The target is a WYL domain-containing protein from Clostridium, possibly a single domain of it.

Target sequence: MNKEFVQAVHEKKLILLKFHSNEKGIITRTCVPFDFGPSKIYKDGQNRYHFYDLDSPSNNHNLSILPTQIINIEVLSKSFEPSDFVTWSKINWFLKRDWGKYS

Starting binder sequence: NNDADAYDPELTAYIRDWLLEQYLANGGRLPKSEAEALRAFRASPSVRGSAVPEFSPSTIRSIFRSVFRNVRAEKEAEQ

Predicted starting complex, target first:
């Protein structure tokens, strides 16, 4: 599991993600990192990194990518508040974190 | 609470990816209506083989509607 990703989740830091987008080729996005684990939808058992994509041009900000799609993760100095991004009522993280009531 | 909006980020992303695949496969076109698109989604062999059928029909419809509207707006803005 990527050390920078885990650090950013625990420290609540934004990241700059460079990756192979299936739709758009190689792109860079400013993201909130929030989990690492398998998709519950694709039934392929493959672990994915899950991000909230702040640079998304649409209202669909969820970004879930395979480890092989990551080119680089840079931990930024700017922090995020989990309350700004965790809007669903059920929270079931694969990666443990101390996000207070959003853990 | 058990939110009636039934938000699920992974199902949301899956539906978006499916819609974009249809858009590209159909020469840069989406179905004319959400209802037509949802019917095609539920009938799709890849969708039927995924975990999507394990969600309630109302959960699927709610999330699908939101994603369809977003993708349609995005593609219209690109024209």
């Amino acid at each position: 599991m990527n050390k920078e990703f885990v650090q950013a989740v625990h420290e609540k830091k934004l990241i700059l993600l460079k990756f192979h987008s299936n739709e758009k080729g190689i792109i860079t996005r400013t993201c909130v990192p929030f989990d690492f684990g398998p998709s519950k939808i694709y039934k392929d058992g493959q672990n994915r990194y899950h991000f909230y994509d702040l640079d998304s041009p649409s209202n669909n900000h969820n970004l879930s990518i395979l480890p092989t799609q990551i080119i680089n993760i840079e931990v930024l100095s700017k922090s995020f508040e989990p309350s700004d991004f965790v809007t669903w009522s059920k929270i079931n993280w694969f990666l443990k974190r101390d996000w207070g009531k959003y853990s | 609470n058990n939110d009636a909006d039934a938000y699920d980020p992974e199902l949301t992303a899956y539906i978006r990816d499916w819609l974009l695949e249809q858009y590209l496969a159909n020469g840069g076109r989406l179905p004319k209506s959400e209802a037509e698109a949802l019917r095609a989604f539920r009938a799709s062999p890849s969708v039927r083989g995924s975990a999507v059928p394990e969600f309630s029909p109302s959960t699927i419809r709610s999330i699908f509607r939101s994603v369809f509207r977003n993708v349609r707006a995005e593609k219209e803005a690109e024209q």

Every structure here is predicted, and every verdict on binding comes from computed assessments of those interfaces rather than from measurement.

How does Glu10Asp/Asn70Asp, in the binder's first and fourth helices, compare with the starting design? It scores below it. Neither design has a reliably predicted placement on the target, so contacts cannot explain the difference. The starting design remains the incumbent, the best so far.

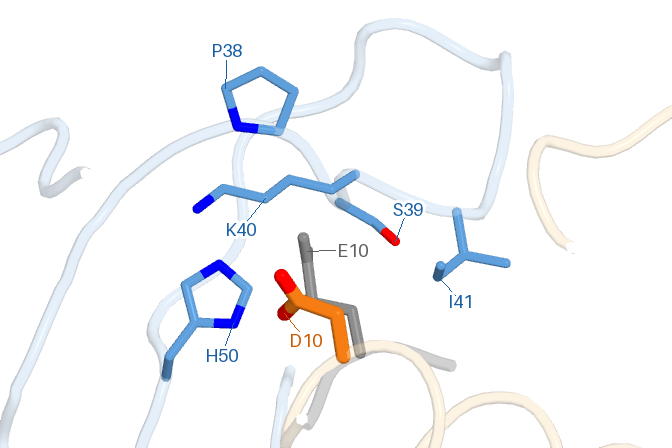
Glu10Asp near target Pro38 to Ile41 and His50, with the old side chain gray, the new one orange and target residues blue. Dashes in these pictures mark polar contacts in a single prediction; the text goes by what most predictions agree on, which may be fewer bonds.

What happens with Asn70Ala, which trims a polar side chain to a methyl group? The calculation shows essentially no change. The binder still has no dependable position, and the incumbent stays.

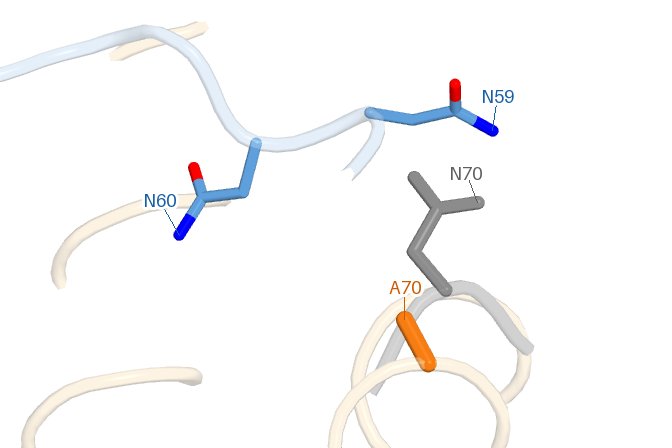
Asn70Ala near target Asn59 and Asn60.

How does Glu10Lys/Asp17Asn fare? It underperforms in silico. The edits remove two negative charges from the first helix and add a positive one, but with the placement still uncertain, no particular contact can be blamed.

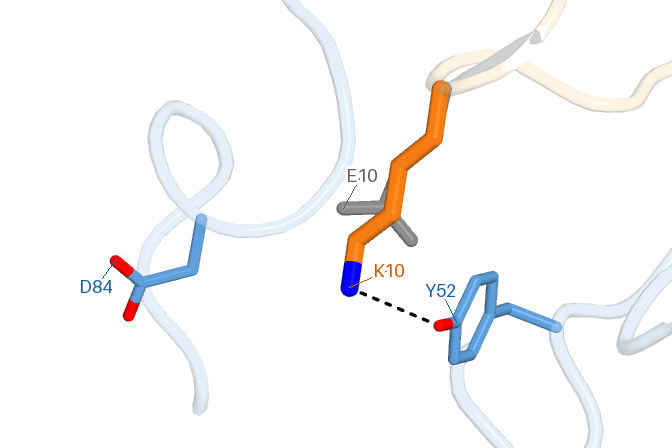
Glu10Lys with target Tyr52 and Asp84, the old binder laid onto the new pose.

What does Glu10Asp do alone? Predicted affinity decreases. Aspartate keeps the charge on a shorter side chain, so reach may matter here, although there is no trustworthy pose to confirm it.

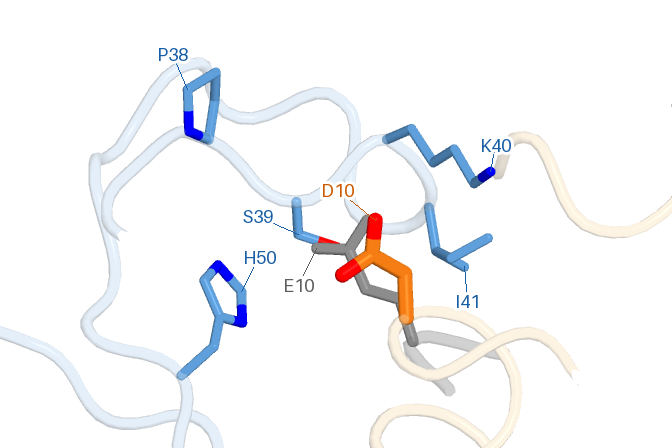
Glu10Asp near target Pro38 to Ile41 and His50.

Where does Tyr14Met/Ser50Ala land? This candidate is disfavored by the calculation. It removes an aromatic ring from the first helix and a hydroxyl from a binder loop. The pose remains unresolved, and the two effects cannot be separated.

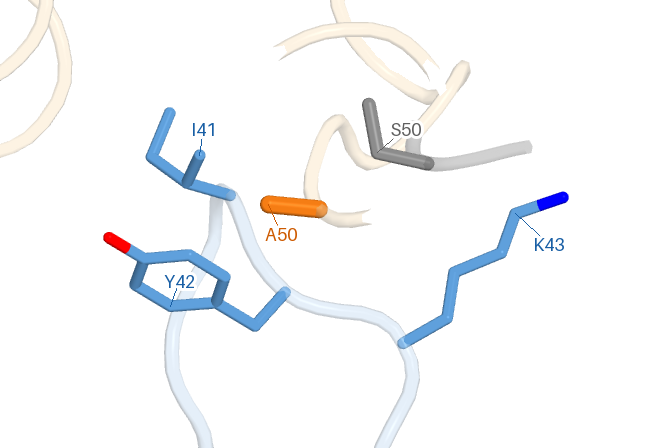
Ser50Ala near target Ile41, Tyr42 and Lys43.

What follows from Asn70Arg/Glu74Asn? The modelled interaction gets weaker. The fourth helix becomes more positive, but again no reliable contacts are available to explain the result. The starting design is still the incumbent.

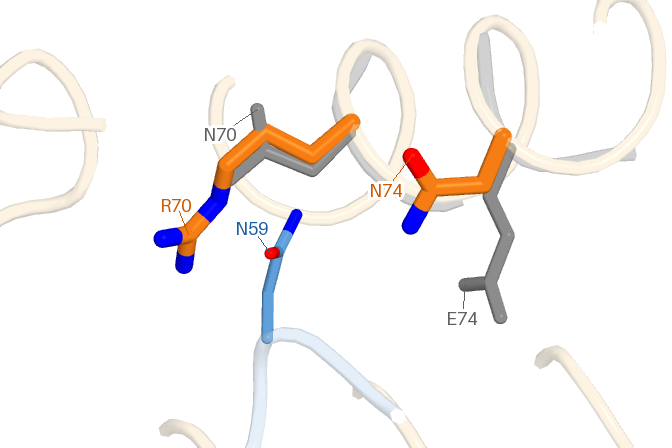
Asn70Arg/Glu74Asn with target Asn59, the old binder laid onto the new pose.

How does the calculation treat Leu20Phe, in the first helix? The candidate scores above the incumbent and replaces it. The binder now takes a credible position, with its Phe20 resting against Glu23 in a target loop. The broad ring may help by offering a surface for the glutamate's methylene groups, though that need not be the only way to fill this site.

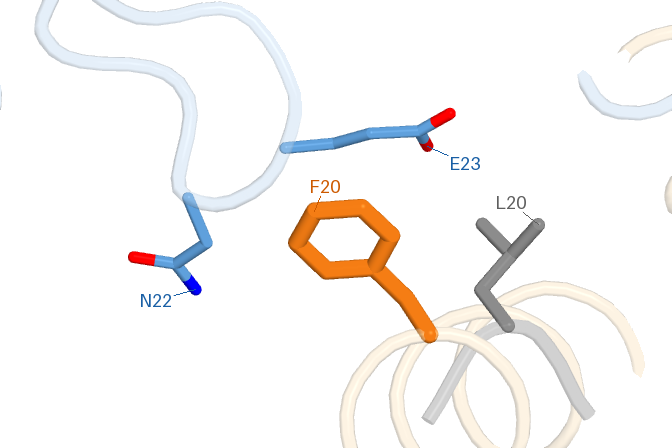
Leu20Phe beside target Asn22 and Glu23.

What is the effect of Arg16Trp, one helical turn away? Predicted affinity increases, and the edit is kept. The binder's Arg16 forms a salt bridge with target Glu23 and lies against target Asn60. Tryptophan hydrogen-bonds to that glutamate instead, and packs against both Ser58 and Asn60 of the target. Its indole combines a hydrogen-bond donor with a large, rigid face, which plausibly outweighs the lost charge pair.

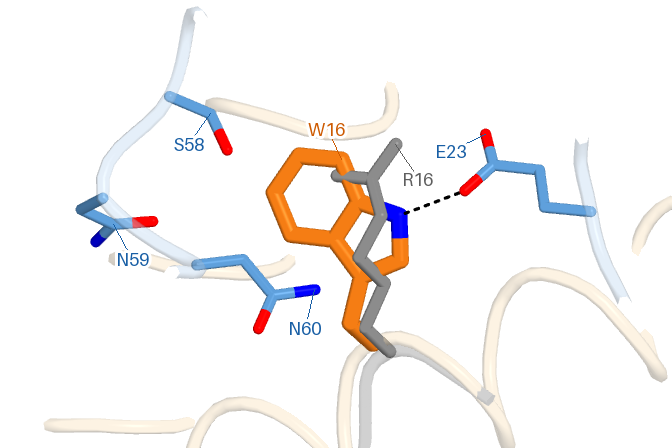
Arg16Trp with target Glu23, Ser58, Asn59 and Asn60.

How does Thr12Asn/Tyr14Phe perform, with both edits in the first helix? It outperforms the incumbent in silico, and both are carried forward. The binder's Thr12 simply leans on target Asn59, whereas Asn12 hydrogen-bonds to the backbone of target Asn60 and Asn62, and also bonds to and packs against the Asn62 side chain. An amide can both donate and accept hydrogen bonds, which suits this exposed stretch of backbone. Binder Phe14 keeps the tyrosine's packing against target Ile41 and Tyr42, so the hydroxyl appears dispensable.

Elsewhere, binder Tyr7 gains a hydrogen bond to target Asn62 and contacts with target Asn60 and Trp88. Hydrogen bonds from binder Trp16 to target Glu23 and from binder Ser66 to target Asn59 disappear. The new bonds at position 12 are an attractive explanation, but neither edit is tested alone.

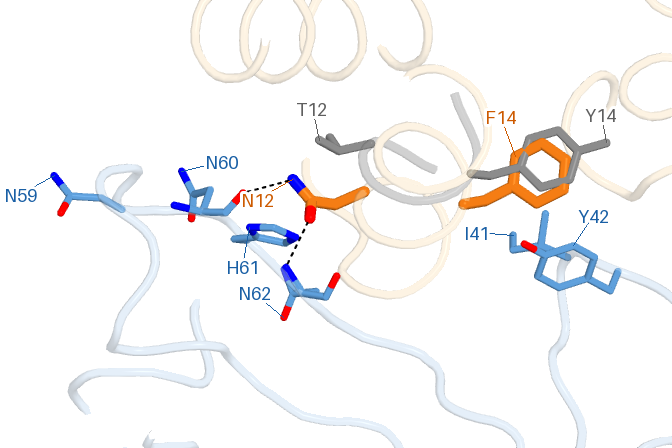
Thr12Asn/Tyr14Phe with target Ile41, Tyr42 and Asn59 to Asn62.

What comes of Asp17Phe, in the same helix? The modelled interaction gets much weaker. The binder's Asp17 only grazes target Tyr42 and Ser64, while Phe17 lies against target Glu23 in a shifted pose. Binder Tyr7 loses target Asn60 and Asn62, and binder Glu10 leaves target His50 for Ser39. A new contact between binder Leu11 and target Ile41 does not compensate. The ring probably cannot be accommodated in the original arrangement, so light contact does not necessarily mean spare room.

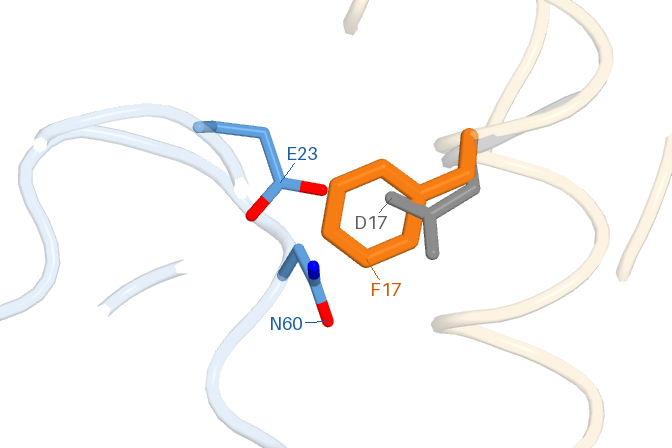
Asp17Phe with target Glu23 and Asn60, the old binder laid onto the new pose.

How does Phe20Asp/Asn70Asp compare? It is favored by the calculation and becomes the incumbent. Binder Asp70 keeps the asparagine's packing against target Ser58 and adds a hydrogen bond to target Asn60, whose amide is a natural donor for a carboxylate. Position 20 is harder to explain: Phe20 touches target Glu23 and His61, while Asp20 retains only Glu23 and puts like charges close together.

The surroundings also adjust. Binder Trp16 trades a hydrogen bond to the target's Asn60 backbone for one to His61, binder Tyr23 meets target Glu23, and binder Ala51 meets target Lys43. Binder Tyr7 loses target Asn60, and binder Glu74 is no longer near the like charge of target Glu23. The gain belongs to the pair, especially as Asn70Asp was earlier part of a disfavored candidate in a different background.

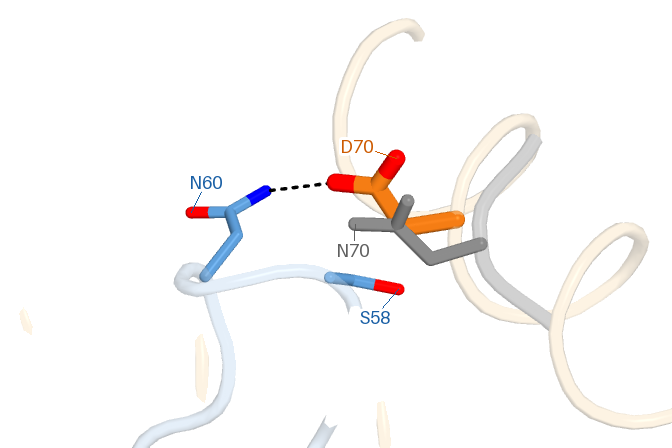
Asn70Asp with target Ser58 and Asn60.

What does Asn2Ala/Glu10Lys do? Predicted affinity decreases sharply, and the binder no longer has a dependable placement. Its Asn2, in the N-terminal loop, has no consistent target contact. Its Glu10, however, hydrogen-bonds to the backbone of target Lys40 and packs against target Lys40, Ile41 and His50. Lysine cannot accept that bond and would bring positive charge near Lys40, making position 10 the likelier cause, though the edits are not separated.

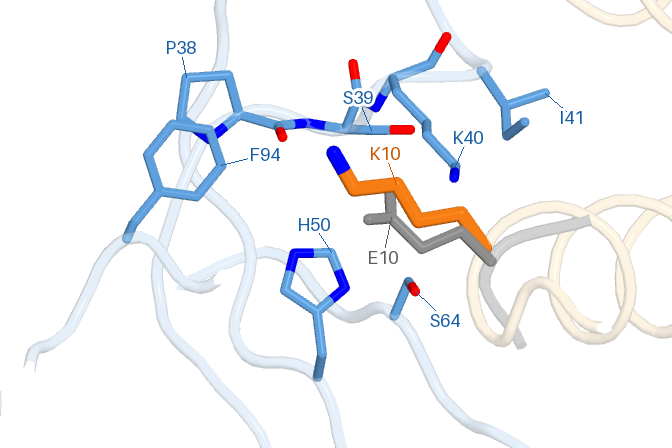
Glu10Lys near target Pro38 to Ile41, His50, Ser64 and Phe94, the variant laid onto the earlier design's pose.

How does Tyr7Lys/Ala51Leu, with both edits in binder loops, fare? It scores below the incumbent. Tyr7 hydrogen-bonds to target Asn62 and packs against target Trp88, whereas Lys7 only rests on target Thr87. Leu51 keeps the alanine's backbone hydrogen bond to target Ile41 and spreads its packing from target Ile41 and Lys43 to Lys40 and Tyr42 as well. Yet the pose moves, separating binder Asn12 from target Asn60 and binder Glu10 from target His50. Either the missing ring or the added bulk could be responsible.

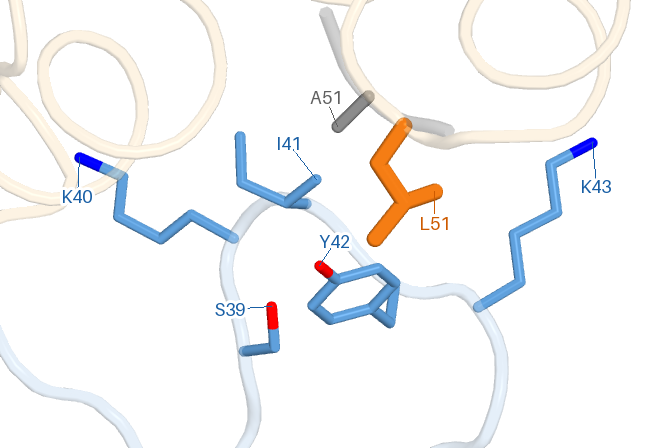
Ala51Leu beside target Ser39 to Lys43.

What is the result of Glu10Met/Phe55Ala? The candidate underperforms by a wide margin in silico, and its pose becomes unreliable. Methionine is similar in length to glutamate but lacks the carboxylate that bonds to the target's Lys40 backbone. Alanine removes the binder loop's Phe55 ring from target Ile41. Both edits take support from the same target loop, and either could account for the loss.

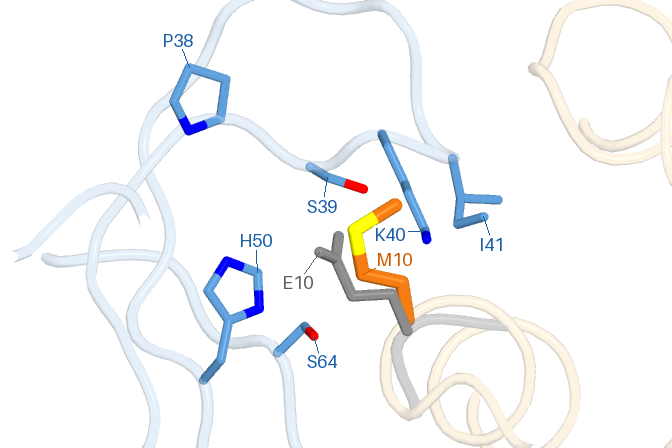
Glu10Met near target Pro38 to Ile41, His50 and Ser64, the variant laid onto the earlier design's pose.

What about Glu78Val, near the end of the binder's fourth helix? The calculation disfavors it. Glu78 forms a salt bridge with target Lys24 while sitting near the like charge of target Glu23, and valine makes no lasting target contact. The pose shifts: binder Asp17 gains a hydrogen bond to target Asn60, but binder Tyr7 and Asn12 lose theirs to target Asn62 and the Asn60 backbone. The salt bridge seems to be worth more than the nearby repulsion costs.

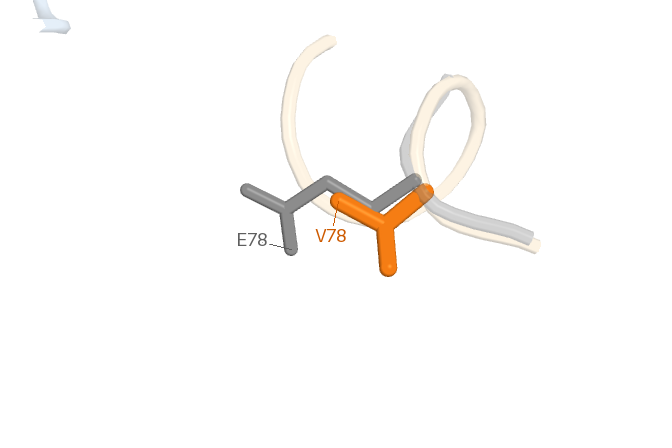
Glu78Val, with the old binder laid onto the new pose and no target residue close enough to draw.

How does Asp5Tyr/Trp16Leu compare? It scores far below the incumbent. Binder position 5, in a loop, merely brushes the target, at Ser89 before and Thr87 after. Binder Trp16 packs against and hydrogen-bonds to target His61, while leucine, smaller and without a side-chain donor, hardly reaches target Asn60. Binder Asn12 also loses hydrogen bonds to target Asn60 and Asn62, and binder Glu10 loses target Ile41. Removal of the indole is the more plausible cause, although it is not isolated.

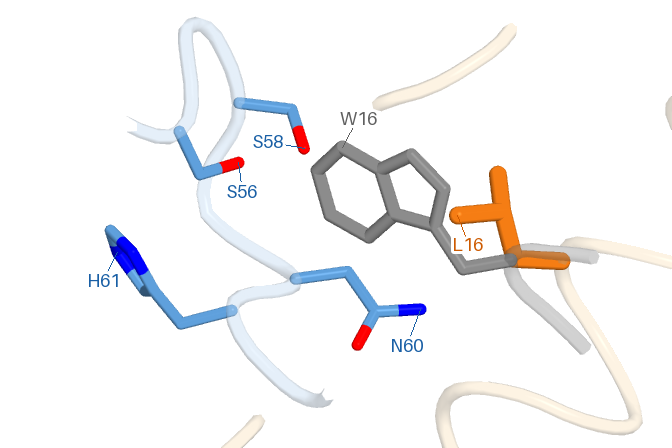
Trp16Leu with target Ser56, Ser58, Asn60 and His61.

The best design overall is the incumbent established by Phe20Asp/Asn70Asp, which differs from the start by Thr12Asn/Tyr14Phe/Arg16Trp/Leu20Asp/Asn70Asp. It scores far above the starting design and has a confidently predicted interface.

Final binder sequence: NNDADAYDPELNAFIWDWLDEQYLANGGRLPKSEAEALRAFRASPSVRGSAVPEFSPSTIRSIFRSVFRDVRAEKEAEQ

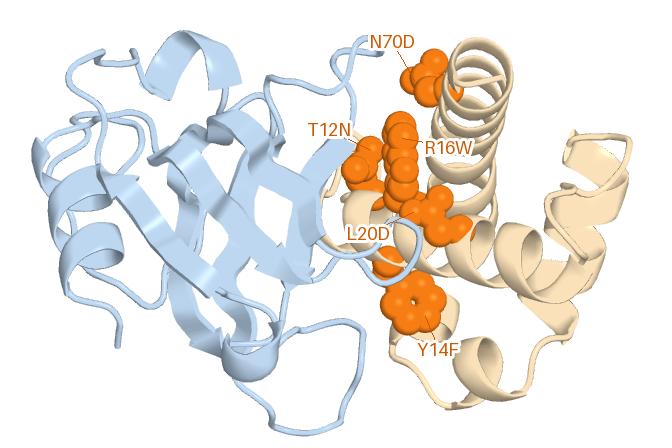
The final complex, with the target pale blue, the binder pale orange and the side chains that differ from the start as orange spheres.

The predictions favor a binder that meets the target's Asn60 to Asn62 stretch with hydrogen-bonding partners: an amide at binder position 12, an indole at 16, a tyrosine at 7 that also packs against target Trp88, and a carboxylate at 70. At the target's Lys40 to Lys43 loop, they favor glutamate at binder position 10, aromatic rings at 14 and 55, and alanine at 51. Binder Asp17 hydrogen-bonds to target Tyr42 in the final model, and Glu78 pairs with target Lys24. Position 20 is less clear, since both phenylalanine and aspartate appear in favored candidates.

The calculations argue against a bulky ring at binder position 17, shortening Glu10, and replacing Glu78 with valine. With less certainty, because the edits come in pairs, they also disfavor a positive or nonpolar residue at 10, added bulk at 51, and loss of the aromatic side chains at 7, 14, 16 and 55.